Scientist: The target is a nuclear transport factor 2 family protein from Alteromonadales: MKILNTILILAFLSFSANAQDDSCSNDCKKDLVENYLDNIVKIFVLGSTIDDIDVFLSQLHDDIKYEHEEYGANFTKVSWRDAFARQLEKGFYQERRRMDGRILKIIYGKNHAAVEYTYGIYSEEGKWEKDHVKFALFGFKESKISLVREYW

The starting design is this minibinder: MEEAVDAILDFLYKLYKEVLGENEKFTYNSAAFMAMYLIRLYKKGVLKEEDVEFLEDEELREEVVKLIKEGKSEKEILDFVVEKLKEMSS

Structure prediction before any mutation:
């Protein structure tokens, strides 16, 4: 009588929680800034609404800070909404020409990007033309824009 | 301070509304940058409260509209505005 002994080797698998890298890659940062530019220019055109402001703000971190020292602006998400809404109600958003915001130069940091950009305007011939060049520091948190500091 | 900033913004955006379609190179950004320049001069004390009050003058606005339609540079227009405000307030 021969008994075949099968040895079962039990491997103990330790499940360690994988540390997820939450860092926003350079492609992530560029995409966030491009989306920022795409949505903000929609506010400045004739026929914009409160919904355009809310769409723009919805892409930003809840802790967003907007800073423009020369203008004296220091906004949270709520106060930035209020500032846009006041300008909209005054009828200051009147651009009839197509605007398309573009990055002209970008330099990446660990949690920031230094960005040259412009809200370009299409000519009557349909050519996109660079407008005033703006410079801002963008900060990122949780893969969202959390700081916009203007230097123009 | 906020009243002066509002007066500057109102001036530039009224100009922008009036010149729409008259000068392709005058944009929303043109108005915004010119407003920032005047706000900067106000904050630095180059323009005073009494100077900024003259931004409501209709003749000044009409002269500036003419300069924009003539295609004057933003610098030329801003220099004219500052000079006229100082003249009117003196």
């Amino acid at each position: 009588m021969k008994i075949l002994n099968t040895i079962l080797i039990l491997a103990f698998l330790s499940f360690s929680a994988n540390a997820q890298d939450d860092s926003c890659s350079n492609d992530c940062k560029k995409d966030l800034v491009e989306n920022y530019l795409d949505n903000i220019v929609k506010i400045f055109v004739l026929g914009s609404t409160i919904d355009d402001i809310d769409v723009f703000l919805s892409q930003l971190h809840d802790d967003i800070k907007y800073e423009h020292e020369e203008y004296g602006a220091n906004f949270t998400k709520v106060s930035w909404r209020d500032a846009f809404a006041r300008q909209l109600e005054k009828g200051f958003y009147q651009e009839r020409r197509r605007m398309d915001g573009r990055i002209l130069k970008i330099i990446y940091g660990k949690n920031h990007a230094a960005v040259e950009y412009t809200y370009g305007i299409y000519s009557e011939e349909g050519k996109w033309e660079k407008d005033h060049v703006k410079f801002a520091l963008f900060g990122f948190k949780e893969s969202k824009i959390s700081l916009v500091r203007e230097y123009w | 301070m906020e009243e002066a900033v509002d007066a500057i913004l109102d001036f530039l955006y009224k100009l922008y509304k009036e010149v729409l379609g008259e000068n392709e190179k005058f944009t929303y950004n043109s108005a915004a940058f010119m407003a920032m320049y005047l706000i900067r001069l106000y904050k630095k004390g180059v323009l005073k409260e009494e100077d900024v009050e003259f931004l409501e003058d209709e003749e000044l606005r009409e002269e500036v509209v003419k300069l924009i339609k003539e295609g004057k540079s933003e610098k030329e227009i801003l220099d004219f505005v500052v000079e006229k405000l100082k003249e009117m307030s003196s």

How does it sit?

Colleague: Its first two helices and their connecting loop supply most contacts. The first helix lies along target Y71, F92, Q94 and E95, the loop reaches R97, and the second helix covers a patch including H68, E70 and W152. All structures and binding effects here are computed predictions rather than measurements.

Scientist: Binder L9 rests against target Y71. With L9H, is predicted binding tightened or loosened?

Colleague: Greatly loosened, by the look of it. No reliable pose emerges. In these surroundings, polar histidine may be a poor replacement for leucine's greasy contact.

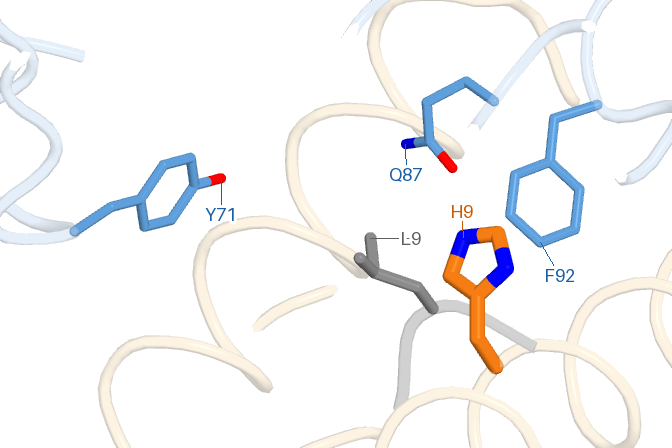
L9H beside target Y71, Q87 and F92, with the old side chain gray, the new one orange and target residues blue. In every panel, a dashed line is a polar contact in that particular model; only those that persist from model to model count as bonds in the text.

Scientist: Binder F26, in the loop, hydrogen-bonds through its backbone to target R97. Suppose F26Y were present. Would we expect a poorer binder?

Colleague: Yes, a far poorer one, without a dependable pose. A backbone contact doesn't explain that, though the added hydroxyl might disturb the loop's own packing.

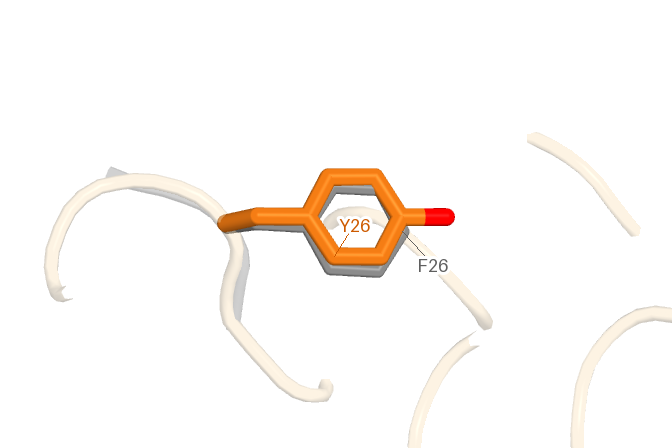
F26Y overlaid on the earlier pose, with no target residue close enough to draw.

Scientist: Binder F33, in the second helix, nestles against target H132, K134 and W152. What is the net effect of F33Q?

Colleague: A large predicted loss in binding, with no convincing placement. Glutamine probably cannot replace a broad, nonpolar ring against that patch.

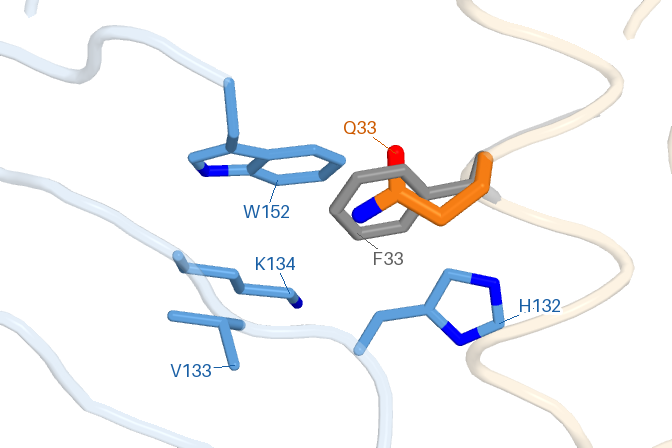
F33Q overlaid on the earlier pose, near target H132, K134 and W152.

Scientist: Binder Y16 lies against target Q94 and E95, hydrogen-bonding to the latter. Assume Y16A were introduced. Is binding predicted to drop?

Colleague: Yes, sharply, and the pose becomes uncertain. Alanine lacks both ring and hydroxyl, so it likely surrenders packing and hydrogen bonding together.

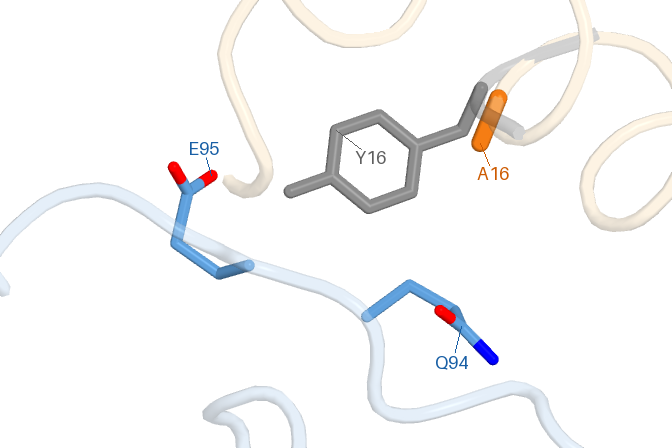
Y16A overlaid on the earlier pose, near target Q94 and E95.

Scientist: Binder M36, in the second helix, touches target H68, Y71 and W152. Is M36V neutral for binding?

Colleague: No, it's predicted to be beneficial, and it joins the running best. V36 meets target H68, E70 and W152, although binder F26 and Y28 lose backbone hydrogen bonds. Compact valine may fit this aromatic patch more neatly than long, flexible methionine.

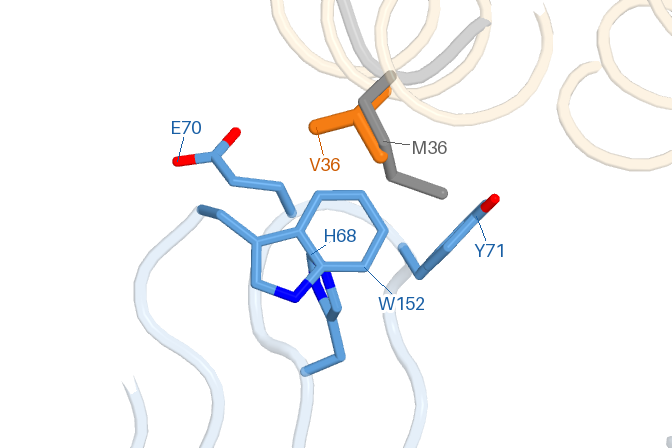
M36V among target H68, E70, Y71 and W152.

Scientist: Binder I39, a turn further along, leans on target Y71. True or false: relative to the running best, I39H would favor binding.

Colleague: False; it's predicted to disfavor binding strongly. H39 finds no lasting contact, the pose shifts, and binder L9 also loses Y71. That ring seems to need a hydrophobic partner here.

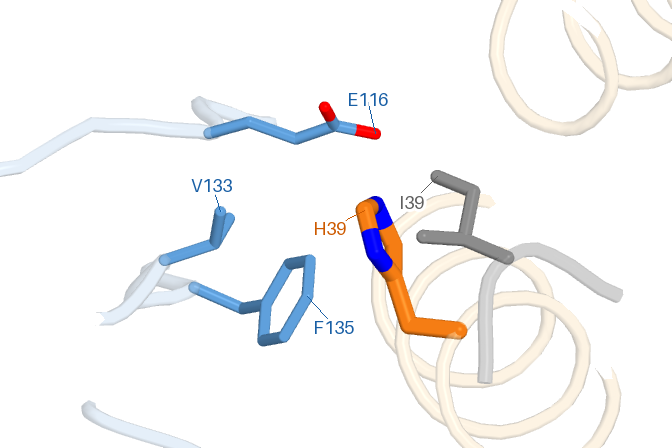
I39H with the old binder overlaid on the new pose, near target E116, V133 and F135.

Scientist: Binder L9 still contacts target Y71. With L9H alongside V36, is binding tightened or loosened?

Colleague: Much loosened in the prediction, again without a credible pose. Valine at 36 apparently does nothing to accommodate the histidine.

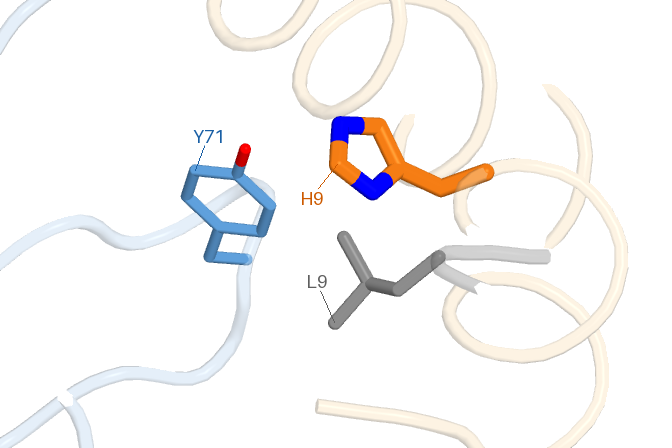
L9H overlaid on the earlier pose, beside target Y71.

Scientist: Binder D6, in the first helix, has no consistent target contact. Suppose D6E were present. Would it make a poorer binder?

Colleague: No, it's predicted to be about as good as before, so D6 stays. The longer E6 forms a salt bridge with target K90, and binder K14 and A32 gain contacts, while V36 loses target H68. These changes may cancel, and exposed salt bridges often add little.

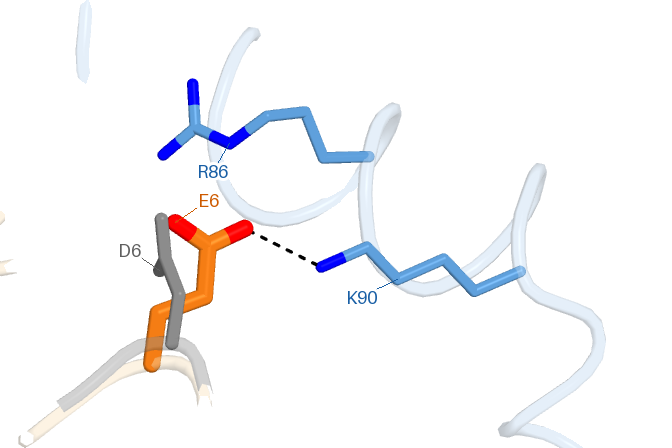
D6E near target R86 and K90.

Scientist: Binder K14, in the same helix, only grazes target F92. What is the net effect of K14M?

Colleague: A large computed loss in binding, with no trustworthy pose. So faint a contact leaves that unexplained.

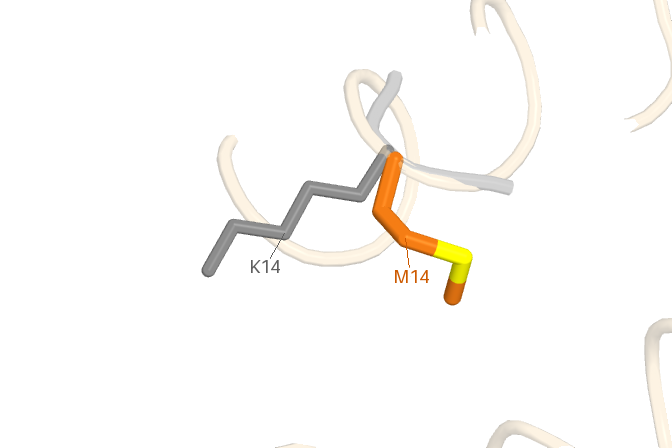
K14M overlaid on the earlier pose, with no target residue within drawing range.

Scientist: Binder N29, early in the second helix, hydrogen-bonds to target D131 and K134 and touches H132. Assume N29F were introduced. Is binding predicted to drop?

Colleague: Yes, steeply, and no clear pose remains. Phenylalanine cannot make those side-chain hydrogen bonds and probably crowds this polar site.

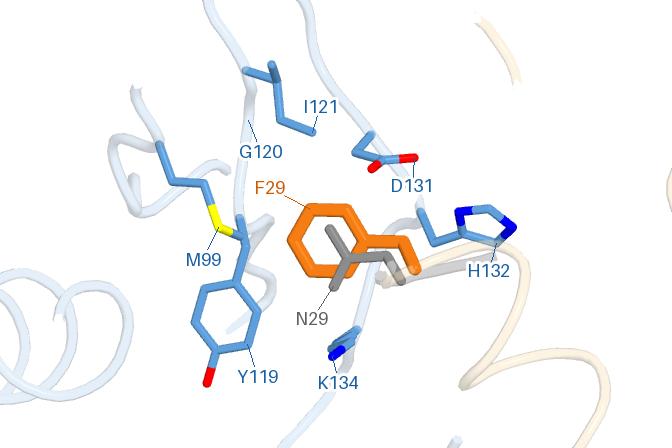
N29F overlaid on the earlier pose, near target Y119, D131, H132 and K134.

Scientist: In the first helix, binder V5 brushes target Y71, while Y13 contacts Q87 and F92. Is V5Y+Y13R neutral?

Colleague: No, it's predicted to be beneficial, and both substitutions carry forward. Y5 only skims target Y71 and G72. R13 hydrogen-bonds to target K90's backbone and lies along K90, G91 and F92. Arginine's long stem and hydrogen-bonding tip plausibly suit that loop, but this trial cannot divide the credit.

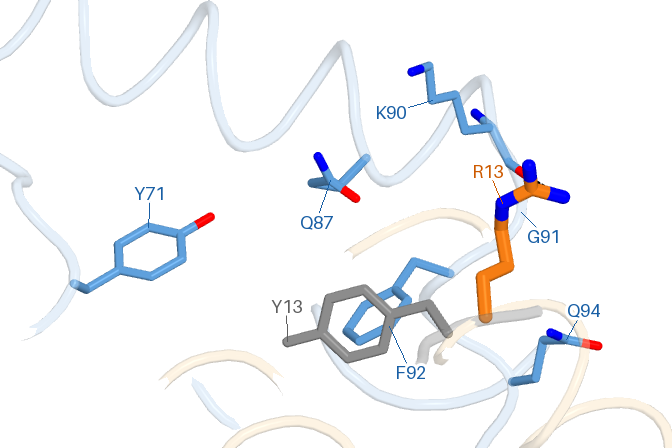
Y13R near target Q87, K90, G91, F92 and Q94.

Scientist: Binder L9 now makes only glancing contact with target Y71, Q87 and F92. True or false: L9H would favor binding in this running best.

Colleague: True, according to the prediction, and it is kept. H9 hydrogen-bonds to Y71 and settles against all three. Given its earlier losses, histidine probably depends on the new neighbors to position it.

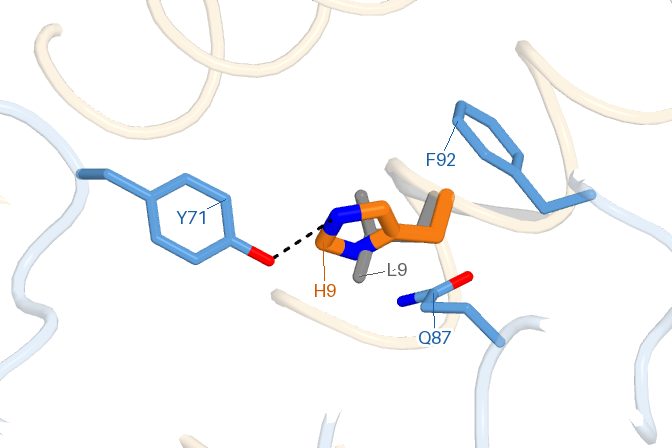
L9H among target Y71, Q87 and F92.

Scientist: Binder R13 hydrogen-bonds to target K90 and Q94 and touches G91 and F92. With the reversion R13Y, is binding tightened or loosened?

Colleague: Severely loosened, the prediction suggests, with no settled pose. Tyrosine served here beside L9, but every design pairing it with H9 fares badly. I infer that H9 relies on R13.

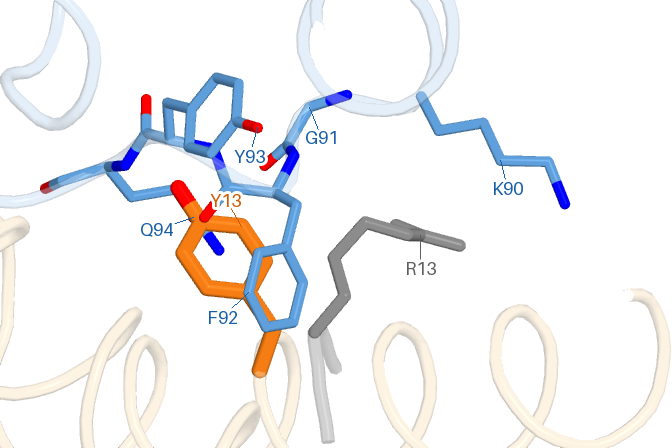
R13Y overlaid on the earlier pose, near target K90, G91, F92 and Q94.

Scientist: Binder L20, in the loop, sits against target Q94 and R96. Suppose L20P were present. Would this become a poorer binder?

Colleague: Yes, it's expected to be poorer. P20 retains just a faint contact with R96. Proline has less reach than leucine and may also constrain the loop awkwardly.

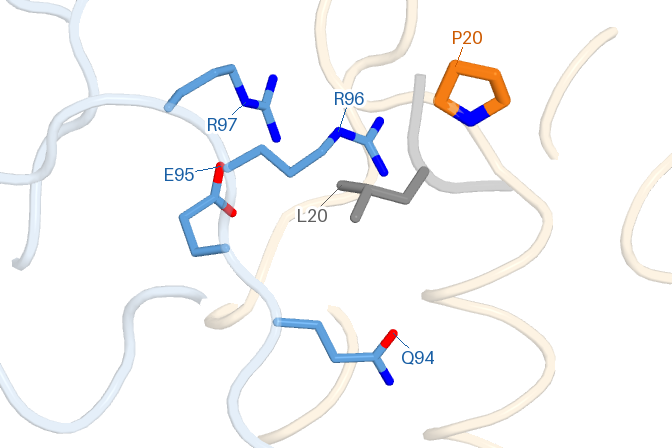
L20P near target Q94, E95, R96 and R97.

Scientist: Binder R13 holds the target's K90 to Q94 stretch, and binder E74, in the fifth helix, hydrogen-bonds to target H132. What is the net effect of R13W+E74A?

Colleague: A large predicted loss in binding. W13 keeps only target F92, A74 has no lasting partner, and binder Y5, D6 and F26 lose polar contacts. Lost hydrogen bonding is a plausible cause, but either substitution could be responsible.

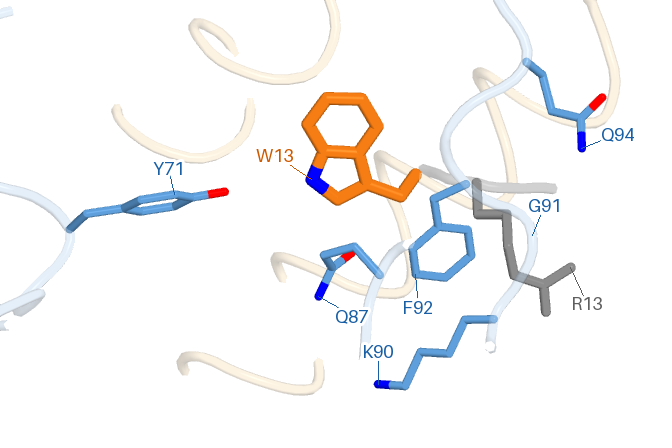
R13W near target Q87, K90, G91, F92 and Q94.

Scientist: Binder L20 contacts target Q94 and R96, while binder F54, in the third helix, has no regular target partner. Assume L20P+F54N were introduced. Is binding predicted to drop?

Colleague: Yes, heavily. P20 touches Q94 and makes a backbone hydrogen bond to R96, N54 stays uninvolved, and binder Y5, D6 and H9 lose polar contacts. L20P alone costs less, so F54N probably adds harm, perhaps by disturbing the binder's own packing.

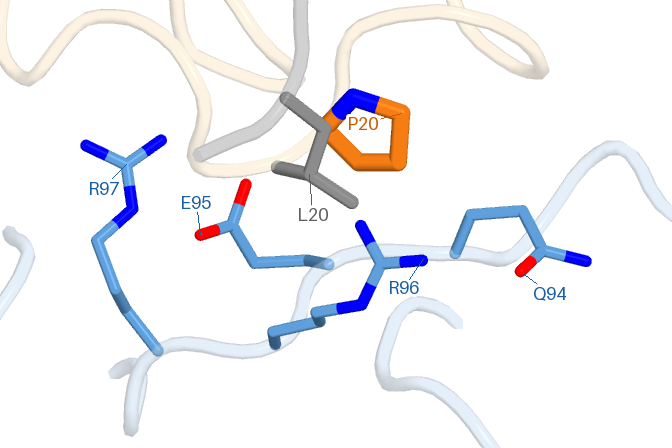
L20P, from L20P+F54N, near target Q94, E95, R96 and R97.

Scientist: Which design is best overall?

Colleague: V5Y+L9H+Y13R+M36V, predicted to bind far better than the start, with a confidently modelled interface: MEEAYDAIHDFLRKLYKEVLGENEKFTYNSAAFMAVYLIRLYKKGVLKEEDVEFLEDEELREEVVKLIKEGKSEKEILDFVVEKLKEMSS

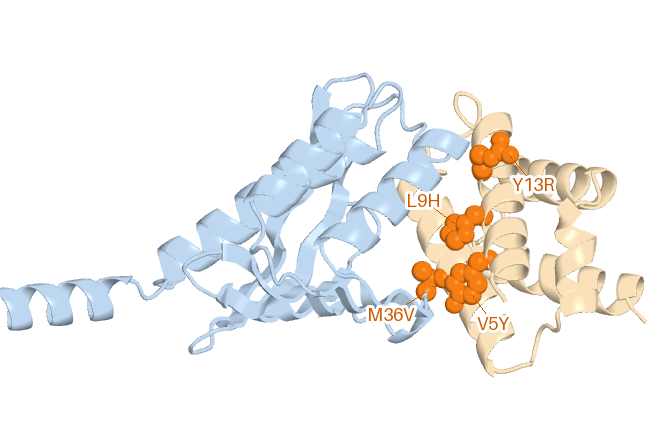
The final complex, target pale blue and binder pale orange, with side chains differing from the start as orange spheres.

Scientist: What does this target want from a binder?

Colleague: Along the binder's first helix, the predictions favor H9 against target Y71, provided R13 is there to engage the K90 to Q94 stretch, and Y16 for packing and hydrogen bonding at target E95. Y5 accompanies these, though its own contribution is untested. In the loop, they favor leucine at 20 and phenylalanine at 26.

Along the second helix, they favor small, polar N29 facing target D131 and K134, aromatic F33 and compact V36 against target W152, and hydrophobic I39 against target Y71.

They disfavor polar replacements at binder 33 or 39, a bulky ring at 29, alanine at 16, proline at 20, and H9 paired with Y13. They also argue for keeping binder K14 and probably F54, since a residue with little target contact can still matter.